# Nanobody variants against PqqD

The target is coenzyme PQQ synthesis protein D (PqqD) from Sphingomonadaceae.

Target sequence: MIVRKQGDWLTASVGDEVLMMSADHGTYVGLNAVGARIWTLLDEIDDREDLCARLCEEFTVTPEVCAREVTMFLDALAAQGAIISEPSGGRSP

Starting nanobody, numbered sequentially along the chain: QLQLVESGGGLVQAGGSMRLSCAASRNIEFIETGWHRQAPGKQRELVAKILFFIRIFADSVKGRFTISRDNTKNTVYLQMNSLKVEDTAVYYCAASDQSIGQYYWGQGTQVTVSS

Predicted complex (target, then binder):
């Protein structure tokens, strides 16, 4: 599954966390340190499995927990219009 | 089966603070949980929800409410600051277990903000 950022989001760093706001939604989004790291990694990694692999190395979590939490996180971001997911035919360049 | 029990509601003066608790009957680490509210004559609306890496808030509570979770106690907290009369409502704890497609509600707790 290929994942890309989308939308016009104003972001601000507060320590190691990130606040995100969009004029198009009646909500605002807070990302904790791990969520903020994932948001940054999306600039480099567009494959969900590769993203999980990197996070398991960085945060000392089991692959099962990582896959579950990342999937739920990306689904929440997609519901807010912050990312789009596309079927994977393989890794993107 | 997941049971949710709210506590901490009551009467508070405008400008005051209040903390709501929602105790779950089992582990909620991988369950999206949060709070909704319903004022008299209005539809139930999202207040805040929390998942492991992300928190989502209604614009109406921006900068005034925070949400946190203690997984060792299976409990979600809503800290409400700078309360306004408009925050008067019944507050409901809610949980969505996406692995089985189930959505759960607590019984609600009344919050009344007086001027």
């Amino acid at each position: 599954m290929i994942v890309r950022k989308q939308g016009d989001w104003l972001t601000a760093s507060v320590g190691d966390e990130v606040l995100m706001m969009s004029a198009d939604h009646g909500t605002y989004v807070g990302l904790n340190a791990v969520g903020a790291r994932i948001w940054t990694l999306l600039d480099e990694i567009d494959d969900r499995e590769d993203l999980c692999a990197r996070l398991c190395e960085e945060f000392t979590v089991t692959p099962e927990v990582c896959a579950r939490e990342v999937t739920m996180f990306l689904d929440a971001l997609a519901a807010q219009g912050a990312i789009i997911s596309e079927p994977s035919g393989g890794r993107s360049p | 089966q997941l049971q949710l029990v709210e506590s901490g509601g009551g009467l508070v003066q405008a400008g005051g603070s209040m903390r709501l608790s929602c105790a779950a009957s089992r582990n909620i680490e991988f369950i999206e949980t949060g709070w909704h509210r319903q004022a008299p004559g209005k539809q139930r609306e999202l207040v805040a929800k929390i998942l492991f890496f992300i928190r989502i808030f209604a614009d109406s509570v921006k900068g005034r409410f925070t949400i946190s979770r203690d997984n060792t106690k299976n409990t979600v907290y809503l800290q409400m600051n700078s309360l306004k009369v408009e925050d008067t409502a019944v507050y409901y704890c809610a949980a969505s277990d996406q692995s089985i497609g189930q959505y759960y509600w607590g019984q609600g707790t009344q919050v009344t903000v007086s001027s």

All structures and changes in binding described here are computed, and none has been tested by experiment.

## 1. Ile56 to Val

For Ile56 to Val in the binder's CDR2, predicted binding is lower. Isoleucine rests against target Thr27 and Gln80, while the valine variant, one carbon smaller, cannot be placed reliably. The starting design remains the running best.

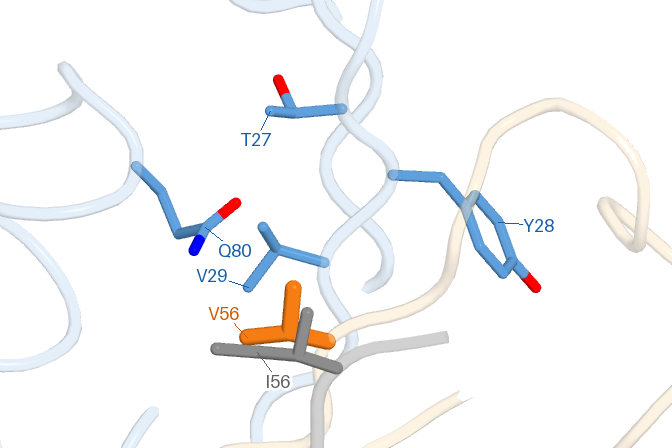
Ile56 to Val near target Thr27 and Gln80, with the old side chain gray, the new one orange and target residues blue. In every panel, a dashed line is a polar contact in that particular model; the description keeps to bonds found in a majority of the models.

## 2. Phe57 to Ala

If you swap binder Phe57 to Ala, predicted binding goes down. Phe57 lies against target Tyr28, and their backbones share a hydrogen bond. Alanine could still make that bond, yet no dependable complex emerges, suggesting that the ring matters. Phe57 stays.

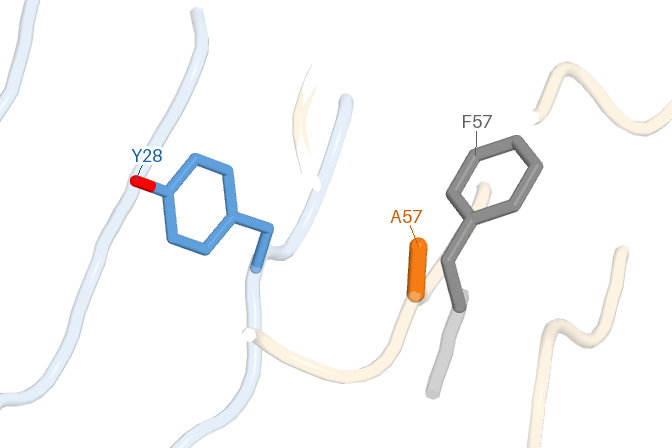
Phe57 to Ala beside target Tyr28.

## 3. Phe53 to Ile

In this binder, Phe53 to Ile reduces predicted binding. Phe53 makes a backbone hydrogen bond with target Asn32 and meets the helical residues Val34, Ile38, Glu69 and Phe73. The variant's placement is uncertain, but a smaller, branched side chain probably fills this largely nonpolar site less well. Phe53 is retained.

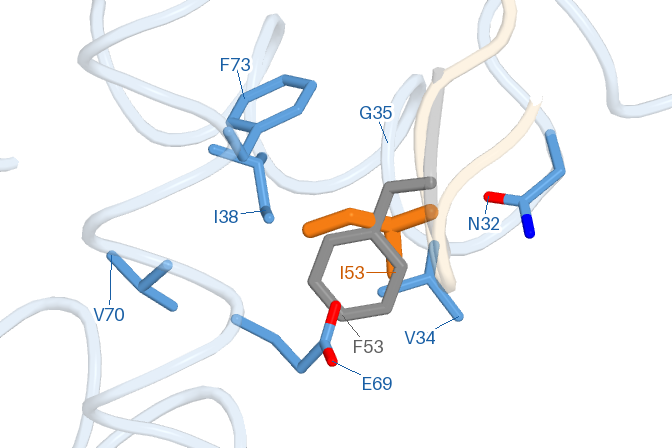
Phe53 to Ile among target Val34, Ile38, Glu69 and Phe73.

## 4. Phe52 to Val

Versus the running best, the design with Phe52 to Val is predicted to bind better. Valine keeps the contact with target Glu69, although a backbone hydrogen bond to target Asn32 disappears. The contacts do not explain the gain; an aliphatic side chain may simply fit more easily here. This design becomes the running best.

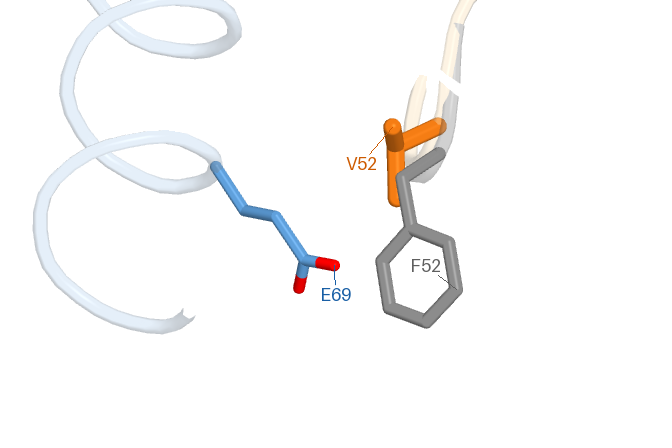
Phe52 to Val beside target Glu69.

## 5. Ile56 to Val, with Val52 present

For binder Ile56 to Val on this background, predicted binding is about steady. Valine touches target Thr27 and Gln80 just as isoleucine does. The same swap is unfavorable in design 1, so its effect appears to depend on the rest of the loop. The running best keeps Ile56.

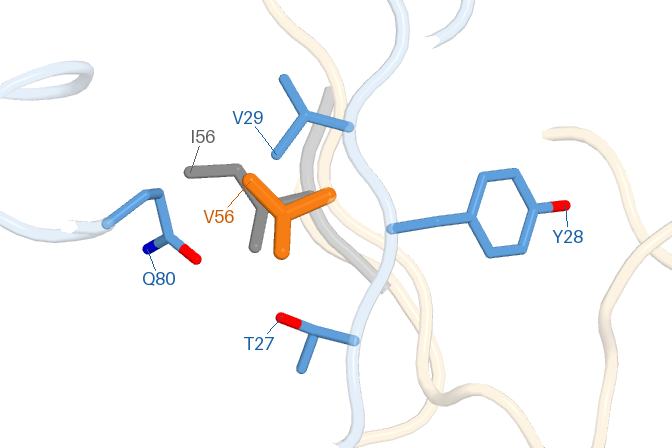
Ile56 to Val near target Thr27, Tyr28, Val29 and Gln80.

## 6. Phe30 to His, Leu51 to Asn and Val52 to His

If you swap binder Phe30 to His, Leu51 to Asn and Val52 to His, modeled binding goes down. His30, in CDR1, gains a hydrogen bond to target Glu69 but loses target Met72, which Asn51 still touches. His52 restores the backbone bond to target Asn32, while binder Phe53 loses its packing there.

The added bonds may not repay the cost of drawing polar groups out of water, though no single swap can be blamed. None is kept.

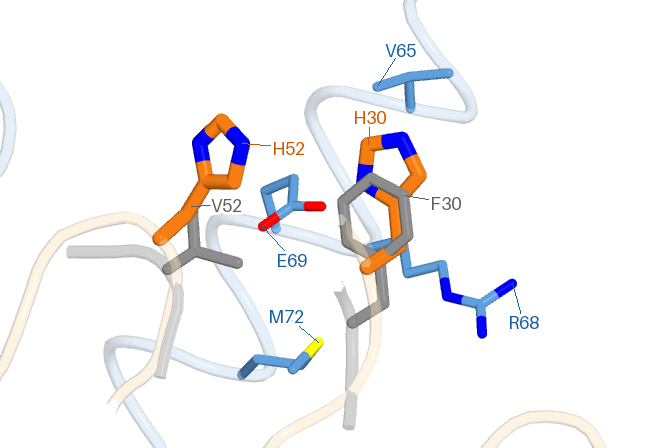
Phe30 to His and Val52 to His near target Arg68, Glu69 and Met72.

## 7. Ile54 to Val and Ile56 to Asn

In this binder, Ile54 to Val with Ile56 to Asn sharply reduces predicted binding. Ile54 sits in a hydrophobic patch formed by target strand residues Val29 and Leu31 and helix residues Phe73, Ala76 and Leu77. Both swaps remove nonpolar surface, a plausible cause, but the variant yields no trustworthy structure to inspect. The running best stands.

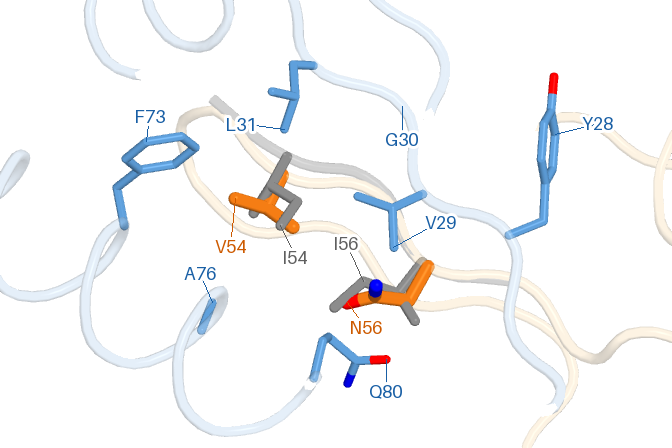
Ile54 to Val and Ile56 to Asn, laid onto the earlier design's pose, near target Val29, Leu31, Phe73 and Gln80.

## 8. Leu51 to Asp, Phe53 to Trp and Ile54 to Leu

Versus the running best, the design with Leu51 to Asp, Phe53 to Trp and Ile54 to Leu is expected to bind far worse. Asp51 brings a negative charge close to target Glu69, although a similar approach by binder Glu29 disappears. Binder Val52 also loses touch with Glu69. Trp53 keeps most of the old ring's contacts, but Leu54 retains only target Phe73 and Ala76.

Repulsion and a poorly filled patch could both contribute. All three swaps are dropped.

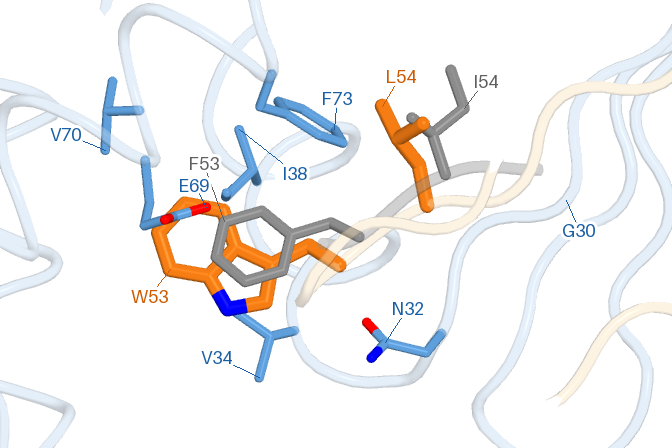
Phe53 to Trp and Ile54 to Leu near target Val34, Ile38, Val70 and Phe73.

## 9. Leu51 to Gln

For binder Leu51 to Gln, predicted binding is higher. Glutamine maintains the contact with target Met72, and binder Val52 now reaches that methionine too. A small adjustment of the loop may account for the gain, with glutamine's methylene groups still offering some nonpolar surface. Gln51 joins Val52 in the running best.

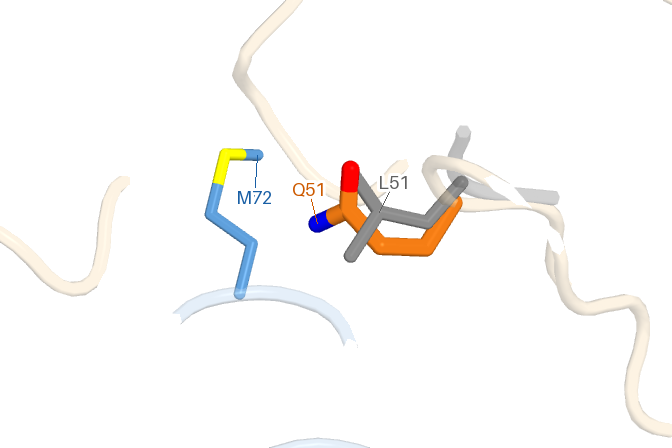
Leu51 to Gln beside target Met72.

## 10. Phe53 to Arg and Ile54 to Ser

If you swap binder Phe53 to Arg and Ile54 to Ser, predicted binding goes down steeply. The original pair covers nonpolar target residues including Leu31, Val34, Ile38 and Phe73, whereas the variant finds no convincing position. A charged group and a small hydroxyl side chain are probably poor partners for that surface. Neither is kept.

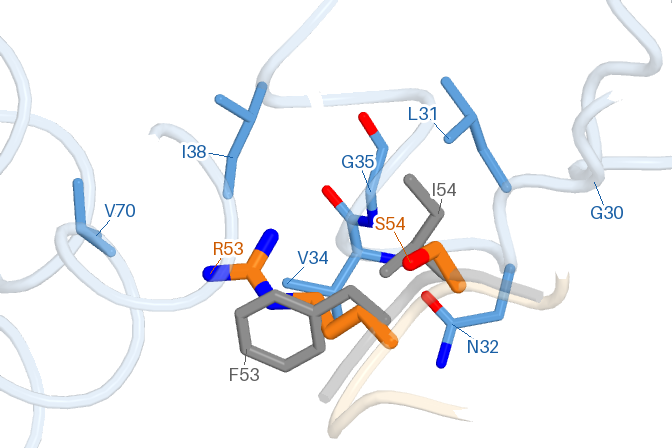
Phe53 to Arg and Ile54 to Ser, laid onto the earlier design's pose, near target Leu31, Val34 and Ile38.

## 11. Ile54 to Asn

In this binder, Ile54 to Asn greatly reduces computed binding. Isoleucine bridges the target's strand and helix, and with asparagine the bound arrangement is unresolved. This lone swap shows that position 54 matters in its own right, probably because an amide finds few hydrogen-bond partners among hydrophobic side chains. Ile54 stays.

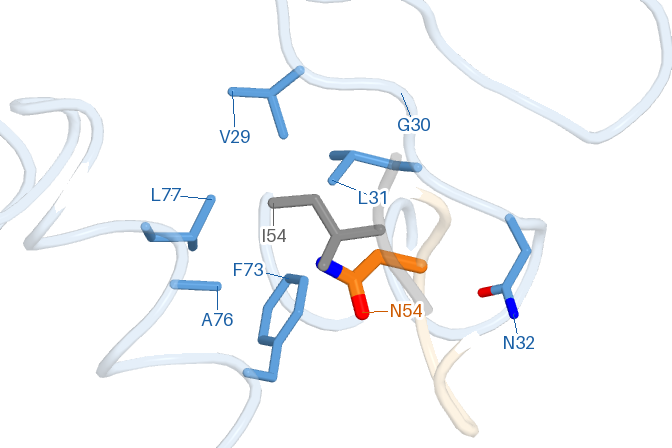
Ile54 to Asn among target Val29, Leu31, Phe73 and Leu77.

## 12. Ile54 to Thr

Versus the running best, the design with Ile54 to Thr is predicted to bind far worse. Threonine branches at the beta carbon as isoleucine does, but it is shorter and carries a hydroxyl, and again no reliable complex results. Branching alone seems insufficient for the patch around target Leu31 and Phe73. The running best is unchanged.

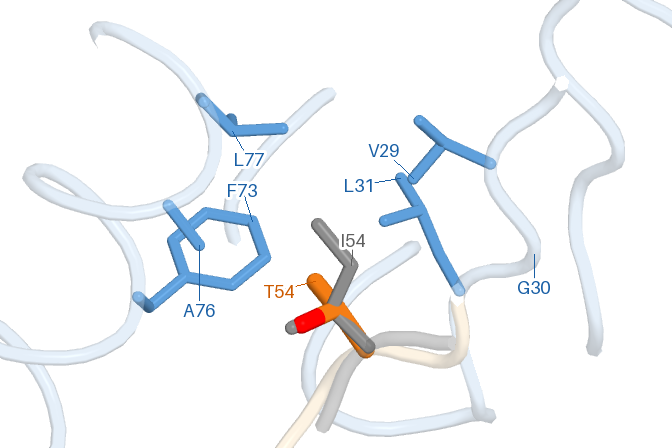
Ile54 to Thr among target Val29, Leu31, Phe73 and Ala76.

## 13. Phe30 to Tyr, Ile54 to Met and Arg55 to Thr

For binder Phe30 to Tyr, Ile54 to Met and Arg55 to Thr, predicted binding is much lower. Tyr30 meets target Val65 and Glu69 instead of Arg68 and Met72. Met54 misses target Leu77, while Thr55 preserves the backbone bond to target Gly30. Binder Val52 trades its contact with target Met72 for a backbone bond to Asn32, against which binder Phe53 no longer rests.

Flexible methionine may fit less snugly than isoleucine, but the three effects cannot be separated. The design is set aside.

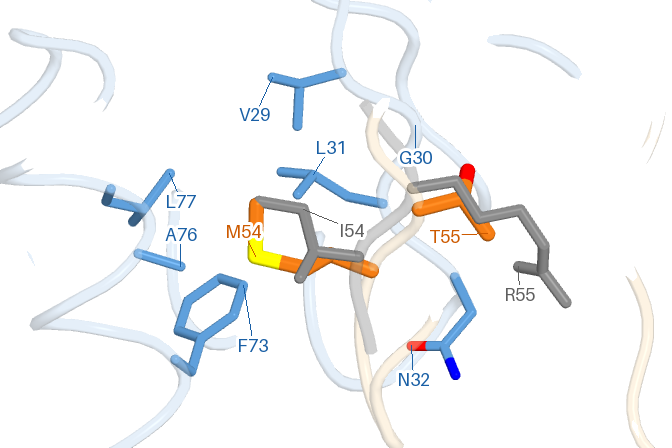
Ile54 to Met and Arg55 to Thr near target Gly30, Leu31, Phe73 and Leu77.

## 14. Phe30 to Tyr and Ile56 to Val

If you swap binder Phe30 to Tyr and Ile56 to Val, predicted binding goes up. Tyr30 keeps target Arg68 and Met72 and adds packing and a hydrogen bond with Glu69. Val56 still touches target Thr27 and Gln80. Binder Ile54 loses target Leu77, and binder Gly63 loses its backbone bond to target Tyr28.

Since Val56 alone brings no gain in designs 1 and 5, tyrosine is the likelier contributor, though it is not tested alone. Both swaps enter the running best.

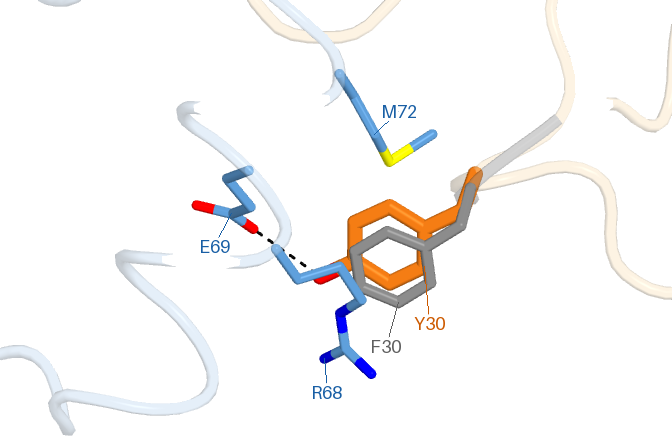
Phe30 to Tyr beside target Arg68, Glu69 and Met72.

## 15. Gln51 to Leu, Val52 to Leu and Ser96 to Asp

In this binder, combining Gln51 to Leu, Val52 to Leu and Ser96 to Asp boosts predicted binding. Gln51 only grazes target Met72 in the running best, whereas both leucines lie against it, and Leu52 also keeps target Glu69. The contacts that binder Ile54 and Gly63 lose in design 14 return. Position 96, in CDR3, makes no consistent target contact before or after.

Fuller coverage of Met72 may explain the gain, but the credit belongs to the set. All three are carried forward.

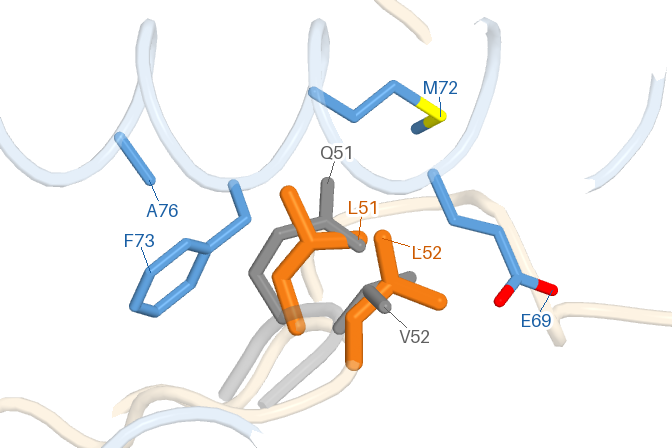
Val52 to Leu and Gln51 to Leu near target Glu69 and Met72.

## 16. Tyr30 to Asp, Phe53 to Met and Val56 to Phe

Versus the running best, the design with Tyr30 to Asp, Phe53 to Met and Val56 to Phe is expected to bind far worse. It gives up the tyrosine that now hydrogen-bonds to target Arg68 and Glu69, and the ring that meets target Ile38 and Phe73. Repulsion from Glu69 or crowding near target Thr27 may add to the loss, but the modeled complex is too uncertain to tell. None is adopted.

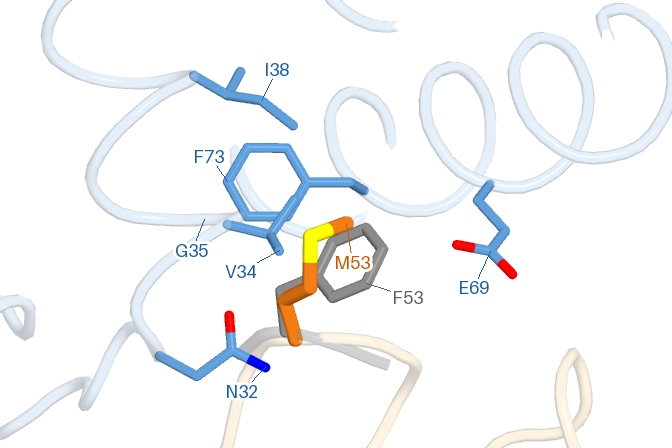
Phe53 to Met among target Val34, Ile38, Glu69 and Phe73.

## The resulting design

Design 15 is the overall best and is predicted to bind far better than the start. Its net swaps are Phe30 to Tyr, Phe52 to Leu, Ile56 to Val and Ser96 to Asp.

Final sequence: QLQLVESGGGLVQAGGSMRLSCAASRNIEYIETGWHRQAPGKQRELVAKILLFIRVFADSVKGRFTISRDNTKNTVYLQMNSLKVEDTAVYYCAADDQSIGQYYWGQGTQVTVSS

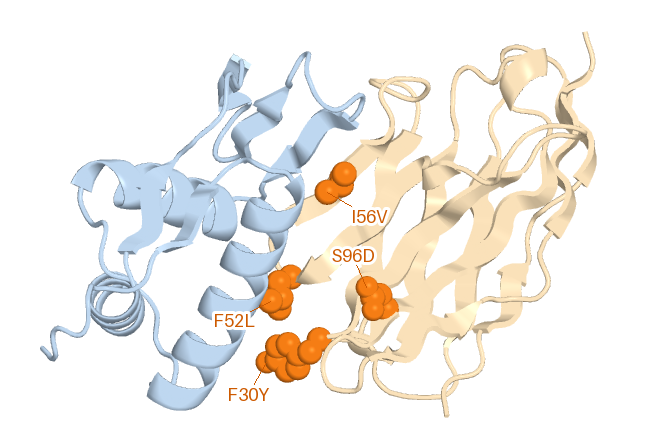
The final complex, with the target pale blue, the binder pale orange and side chains that differ from the start as orange spheres.

## What PqqD wants from a binder

The predictions favor a CDR2 that runs along the target's strand, with binder Phe53, Arg55, Phe57 and framework Asp59 bonding backbone to backbone with target Asn32, Gly30, Tyr28 and Gly26, respectively. On this frame, they favor phenylalanine at 53 and 57 and, above all, isoleucine at 54. Arg55 adds a salt bridge to target Glu17 in the final model, though its value is not isolated.

Against the target helix bearing Arg68, Glu69 and Met72, the favored binder combination is tyrosine at 30 with leucines at 51 and 52. Depending on context, glutamine also serves at 51, valine at 52, and isoleucine or valine at 56.

The predictions argue most directly against polar residues at 54 and against removing the rings at 53 or 57. Acidic residues near target Glu69, other hydrophobic residues at 54, and asparagine or phenylalanine at 56 also look unfavorable, although that evidence comes only from combined swaps.